Biochemist: The target is a DUF943 family protein from Erwinia tracheiphila, possibly just one domain, and the binder is a nanobody. Both are numbered sequentially.

Target: MRDQQVCVTTDILVNNFPYTDKGKIDWWLKNKDMFKEKYGIPKPDSDGSFTVNFWDFGDGYVETDGYDRLCFSDMKPPLNCINKNSLMFVKNGKNTGMSFWVDGGIYRVKENGKTVKSNYE

Starting nanobody: QVQLVETGGGLVQPGGSLRLSCAASGFNFKTYNNGWARQVPGKGLEWVSYIFSGGNANYQDSVKGRFTISRDNAKSTVYLQMNSLKPEDTAVYYCATHPPVYILGSDYLSWGQGTQVTVSS

Predicted complex (target, then binder):
Amino acid sequence: MRDQQVCVTTDILVNNFPYTDKGKIDWWLKNKDMFKEKYGIPKPDSDGSFTVNFWDFGDGYVETDGYDRLCFSDMKPPLNCINKNSLMFVKNGKNTGMSFWVDGGIYRVKENGKTVKSNYE
Amino acid sequence: QVQLVETGGGLVQPGGSLRLSCAASGFNFKTYNNGWARQVPGKGLEWVSYIFSGGNANYQDSVKGRFTISRDNAKSTVYLQMNSLKPEDTAVYYCATHPPVYILGSDYLSWGQGTQVTVSS
Repeated sequence: MRDQQVCVTTDILVNNFPYTDKGKIDWWLKNKDMFKEKYGIPKPDSDGSFTVNFWDFGDGYVETDGYDRLCFSDMKPPLNCINKNSLMFVKNGKNTGMSFWVDGGIYRVKENGKTVKSNYE
Repeated sequence: QVQLVETGGGLVQPGGSLRLSCAASGFNFKTYNNGWARQVPGKGLEWVSYIFSGGNANYQDSVKGRFTISRDNAKSTVYLQMNSLKPEDTAVYYCATHPPVYILGSDYLSWGQGTQVTVSS
């Protein structure tokens, strides 16, 4: 039976993440093989698409405030959430290719393999 | 093999103090994040305090000013100093740890076996 995969979005919590957009992208590129080998991440769906989200621990665990916080279903209230302070999204799209969504904008991997900042969303 | 062993629990009167210790082994302690959670009778498991590998700490509101989390990297030990104890602090206290990169929904959150704290006259 063929397993039909839904696009897997993986949420990763970090502290002491690089501050600069380039530093964040370089950090992923340096560590991506470790993520694949150790954790099986990214887990692409059938067309190769995926999203890996990096969130800052920030001030640590907090209570839920509704829909604006990331909450861990394997922990119970009150301190089972973090603020949604995004650091980077690593995305791969079937038609759009690899991209990095960071504070300063979107960096895309072009057809020639170079990663360049995009002037549009 | 991550191992966490809590000690220091016991029976104490309201207003008293206890110091919990969590001895850690089987991983690079100084790079991991650590916390204390508690299982209060009739409630679920809740985070009490959390300390990042870099030393920043946070606390749930009900224990701020009374509890202090700390870490000693040389002894691979996390402490929870609990002062001005109240009957509502009665719980089984668990030490927890995870790598500096934590994947939501993963099994990489590790727990000790717990130590009982009872605050009663």

Where is the site?

Structural biologist: It spans the target's T10–N15 strand, helical residues W27, F35, K38 and Y39, and loops including F57–E63 and F72–L79. All structures and outcomes here are computed, not measured.

Biochemist: Take the nanobody mutant F52Y+I103L+L104N.

Structural biologist: F52, in CDR2, touches target F57. In CDR3, I103 meets target I12, Y39 and I41, and L104 meets D11, L13 and F72. The mutant ranks lower. It cannot be placed reliably; polar asparagine may suit that greasy surface poorly.

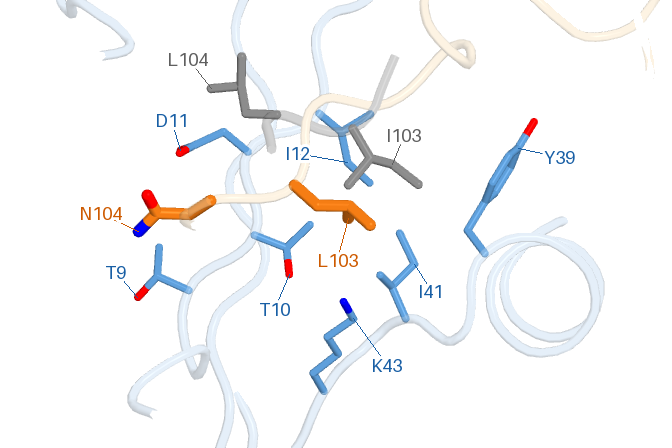
I103L+L104N near target D11, I12, Y39 and I41, with old side chains gray, new ones orange and target residues blue. Only one of the repeated predictions is pictured each time, with dashes for its possible hydrogen bonds; the text goes by what most predictions agree on, which may be fewer bonds.

Biochemist: And F52H+V101P+Y108W?

Structural biologist: Besides F52's contact, V101 nestles among target I12, V14, W27 and F35; Y108 has no steady partner. This is predicted to diminish binding. No dependable pose emerges, perhaps because proline distorts CDR3.

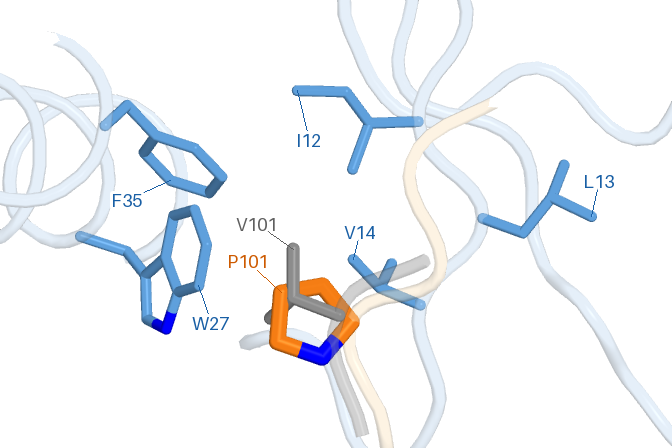
V101P beside target I12, V14, W27 and F35.

Biochemist: What about Y50K+Y102F+Y108L?

Structural biologist: Y50 rests against target Y61, Y102 pairs backbones with target L13, and Y108 is mostly free. It comes out behind in the prediction. Its placement is uncertain, though lysine seems a poor substitute for ring contact.

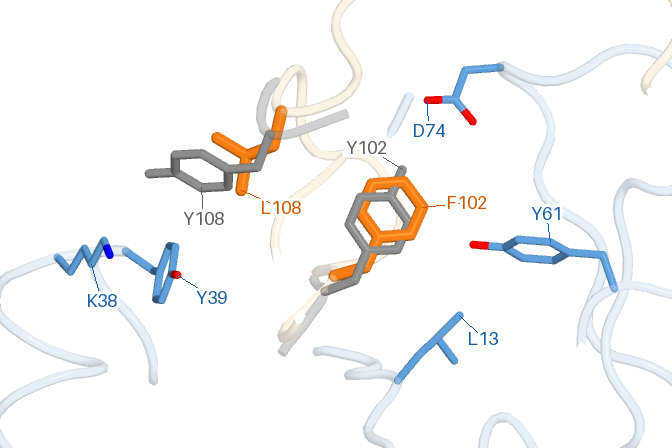
Y102F+Y108L with target L13, Y39 and D74.

Biochemist: H98I+L104V?

Structural biologist: H98 touches target F57 and hydrogen-bonds to Y61; L104 pairs backbones with target D11. The pair is superior by the score and becomes the baseline. I98 lies against both target rings, suggesting nonpolar contact suffices there, while V104 retains leucine's partners.

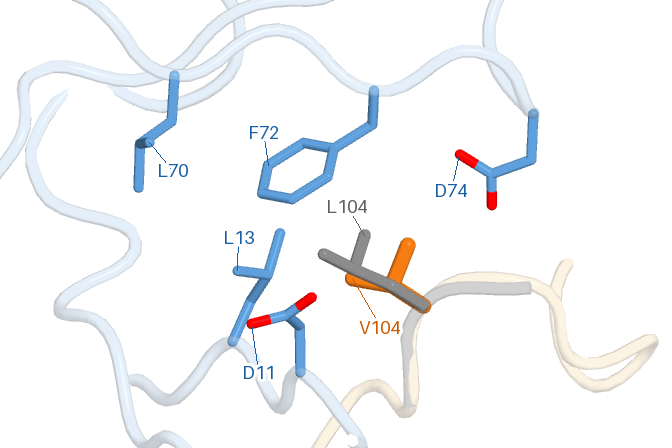
L104V against target D11, L13 and F72.

Biochemist: On that baseline, N33L+P100T+Y102K?

Structural biologist: N33, in CDR1, hydrogen-bonds to target N15, as does P100's backbone. Y102 now bonds to target D74 as well as L13. The mutant is inferior by the score. Its pose is unresolved, but leucine cannot make N33's side-chain bond.

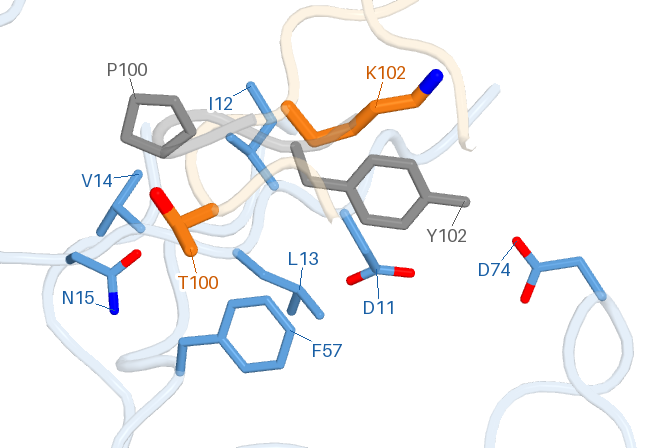
Y102K+P100T laid onto the earlier pose, near target L13, N15 and D74.

Biochemist: How does F52I+N58R+Y108E fare?

Structural biologist: F52 covers target F57 through G60, N58 bonds to target D59's backbone, and Y108 now touches target Y39. This is predicted to boost binding, so all three carry forward. I52 keeps target F57 and D59, R58 adds V62, and E108 stays on Y39. Framework L45 also engages target M75 and K76. The added contacts may help, but no substitution earns sole credit.

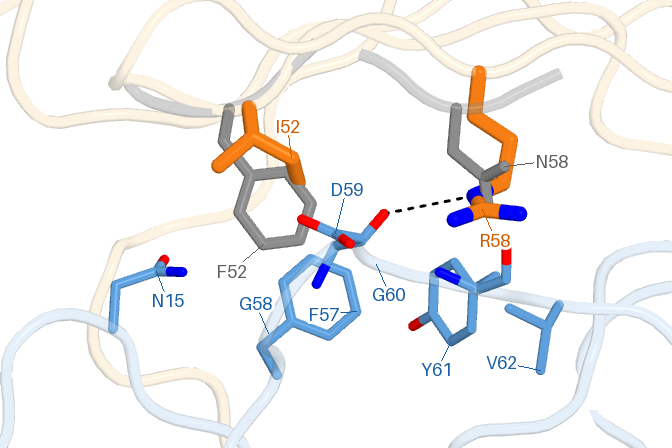
F52I+N58R along target F57, D59 and V62.

Biochemist: Next, P100Q+V101S+E108K.

Structural biologist: P100 bonds to target N15, V101 touches V14, W27 and F35, and E108 meets Y39. It ranks far lower. There is no trustworthy pose; serine probably serves that hydrophobic pocket badly.

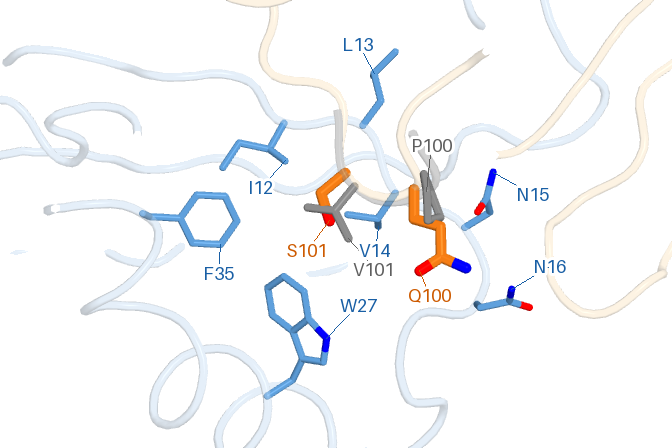
V101S+P100Q near target N15, W27 and F35.

Biochemist: Y50D+Y59R+I103T?

Structural biologist: Y50 bonds to the target's D59 and Y61 backbones, nanobody Y59 grazes target L79, and I103 contacts target I12, F35, Y39 and I41. The prediction puts it far behind. No firm placement results; plausibly, aspartate and threonine give up too much nonpolar surface.

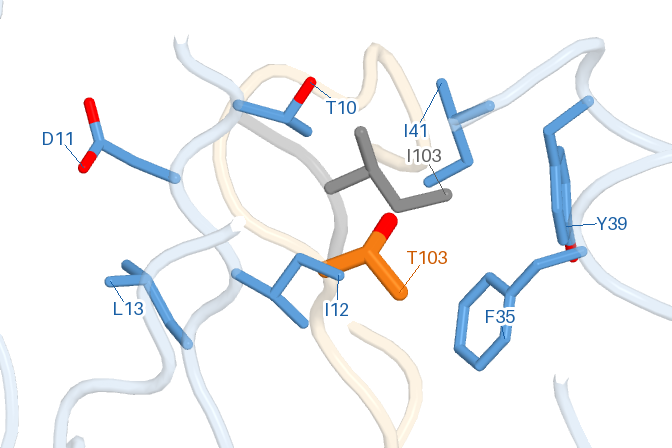
I103T laid onto the earlier pose, among target I12, F35, Y39 and I41.

Biochemist: What happens with I52T+N56K+V104R?

Structural biologist: I52 touches target F57 and D59, N56 bonds to D59, and V104 lies on L13 and F72. Predicted binding diminishes sharply. K56 and R104 form salt bridges with target D59 and D74, but T52 merely brushes G58, and L45 lets go. Exposed charge pairs apparently fail to repay the lost packing.

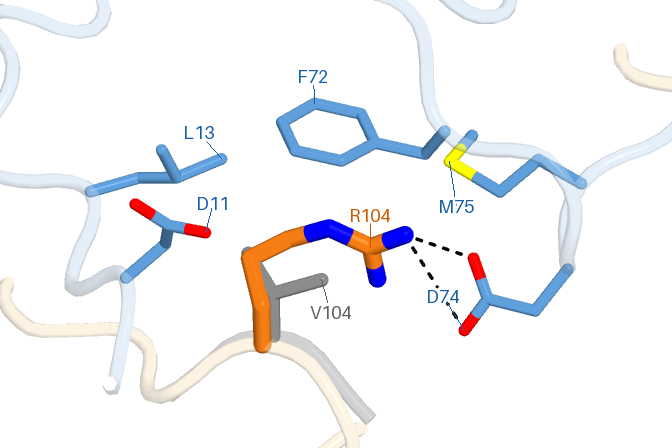
V104R with target F72, D74 and M75.

Biochemist: And N33D+I52T?

Structural biologist: N33 bonds to target N15, and both residues touch target F57. This is far inferior by the score. The pose is indeterminate; more polar neighbours may suit that ring poorly.

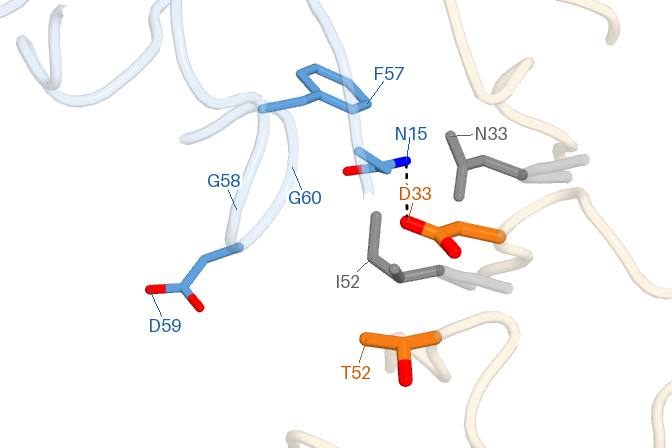
I52T+N33D around target N15, F57 and D59.

Biochemist: R58L+V104Y+G105H?

Structural biologist: R58 contacts target D59 and V62, V104 meets D11, L13 and F72, and G105 skims D74. It ranks much lower. With no credible pose, crowding at 104 and 105 is only a guess.

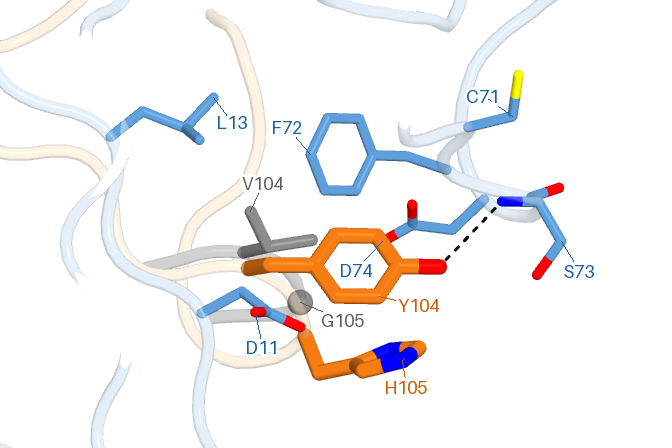
V104Y+G105H near target L13, F72 and D74.

Biochemist: Consider N33H+V104W.

Structural biologist: N33 sits by target N15 and F57, V104 by D11, L13 and F72. The mutant comes out far behind in the prediction. H33 keeps its partners, but W104 trades target L13 for L70 and C71, and P100 loses its backbone bond to N15. The added bulk may pry CDR3 off the strand.

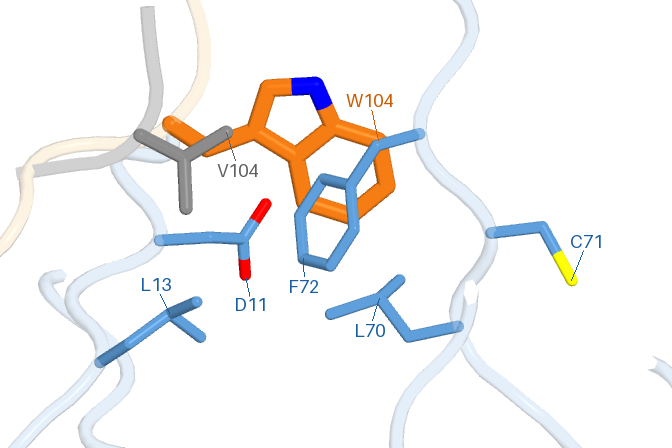
V104W beside target L13, L70, C71 and F72.

Biochemist: Y50F+R58N+V101I?

Structural biologist: Y50 and R58 both bond to target D59's backbone, Y50 also to Y61's, and V101 touches target V14, W27 and F35. This ranks higher and is the new baseline. F50 still leans on target Y61, while the restored N58 bonds to both backbones, seemingly replacing the lost hydroxyl. I101 keeps valine's partners and may fill the pocket better.

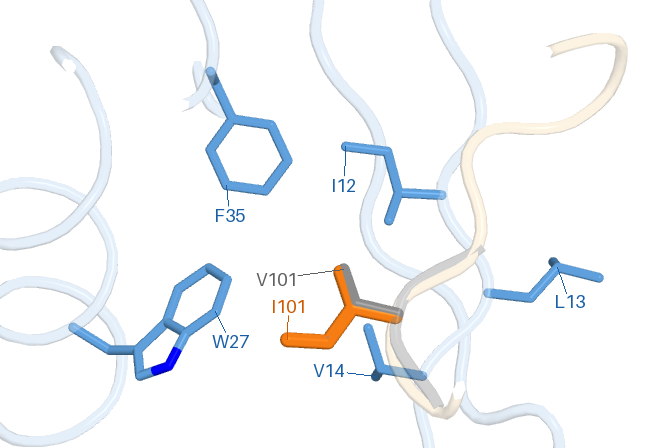
V101I among target V14, W27 and F35.

Biochemist: Then I98L+I103A?

Structural biologist: I98 touches target Y61; I103 spans I12, F35, Y39 and I41. It is inferior by the score. L98 switches to target F57, and A103 reaches only Y39, probably leaving a cavity.

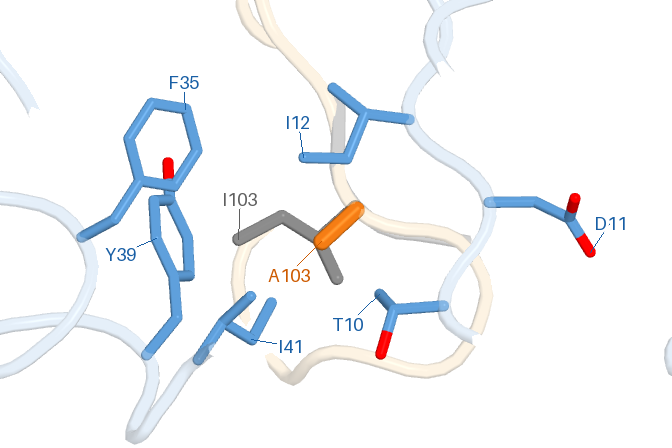
I103A facing target I12, F35, Y39 and I41.

Biochemist: N58H+Y102F+G105Y?

Structural biologist: N58 bonds to the target's D59 and Y61 backbones, Y102 pairs with L13, and G105 grazes D74. This is predicted to diminish binding greatly. F102 adds target M75 and Y105 engages D74, but H58 loses Y61, and the nanobody shifts, parting W47 from M75. The new rings may force that shift.

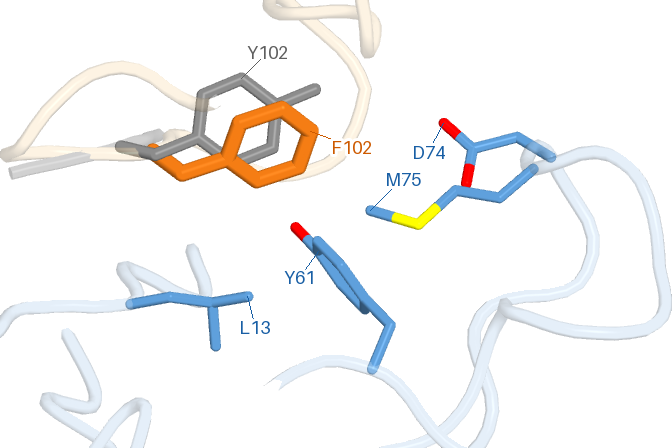
Y102F near target L13, D74 and M75.

Biochemist: And P100K+I103Q+V104R?

Structural biologist: These lie along the target strand at N15, I12 and D11, with I103 also reaching F35, Y39 and I41. The mutant ranks far lower. K100 keeps its backbone bond and R104 forms a salt bridge with target D74, but Q103 touches only T10 and I12. Vacating the hydrophobic pocket is a likely cost.

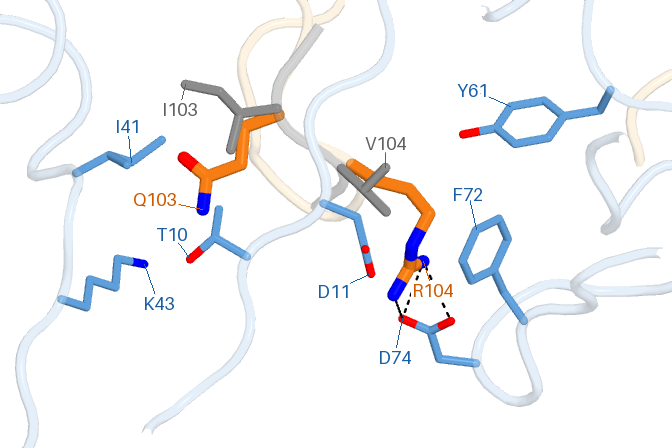
I103Q+V104R near target T10, D11, F72 and D74.

Biochemist: Which design is best overall?

Structural biologist: The one carrying Y50F+F52I+H98I+V101I+L104V+Y108E, which ranks far above the start and has a confidently predicted interface.

Final nanobody: QVQLVETGGGLVQPGGSLRLSCAASGFNFKTYNNGWARQVPGKGLEWVSFIISGGNANYQDSVKGRFTISRDNAKSTVYLQMNSLKPEDTAVYYCATIPPIYIVGSDELSWGQGTQVTVSS

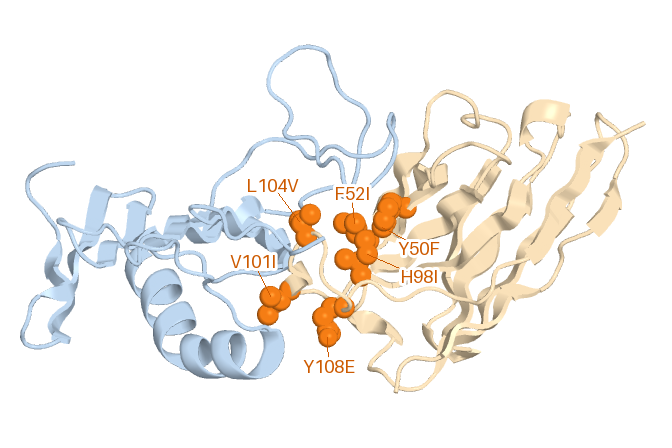
The final complex, target pale blue and nanobody pale orange, with side chains that differ from the start as orange spheres.

Biochemist: So what does this target want?

Structural biologist: Substitutions came in groups, so individual preferences are inferences. The predictions favor a CDR3 whose backbone at 100, 102 and 104 pairs with target N15, L13 and D11, keeping P100 and Y102. Branched hydrophobic side chains suit it: I101 against target V14, W27 and F35, I103 against I12, F35, Y39 and I41, and compact V104 against L13 and F72.

Around the target's F57–Y61 loop, they favor nonpolar F50, I52 and I98, with N56 and N58 bonding to its backbone and N33 to target N15. Framework L45 and W47 cover target M75.

They disfavor polar or smaller residues at 101 and 103, polar or charged replacements at 50 and 52, bulky ones at 104 and 105, and salt bridges gained at the expense of packing.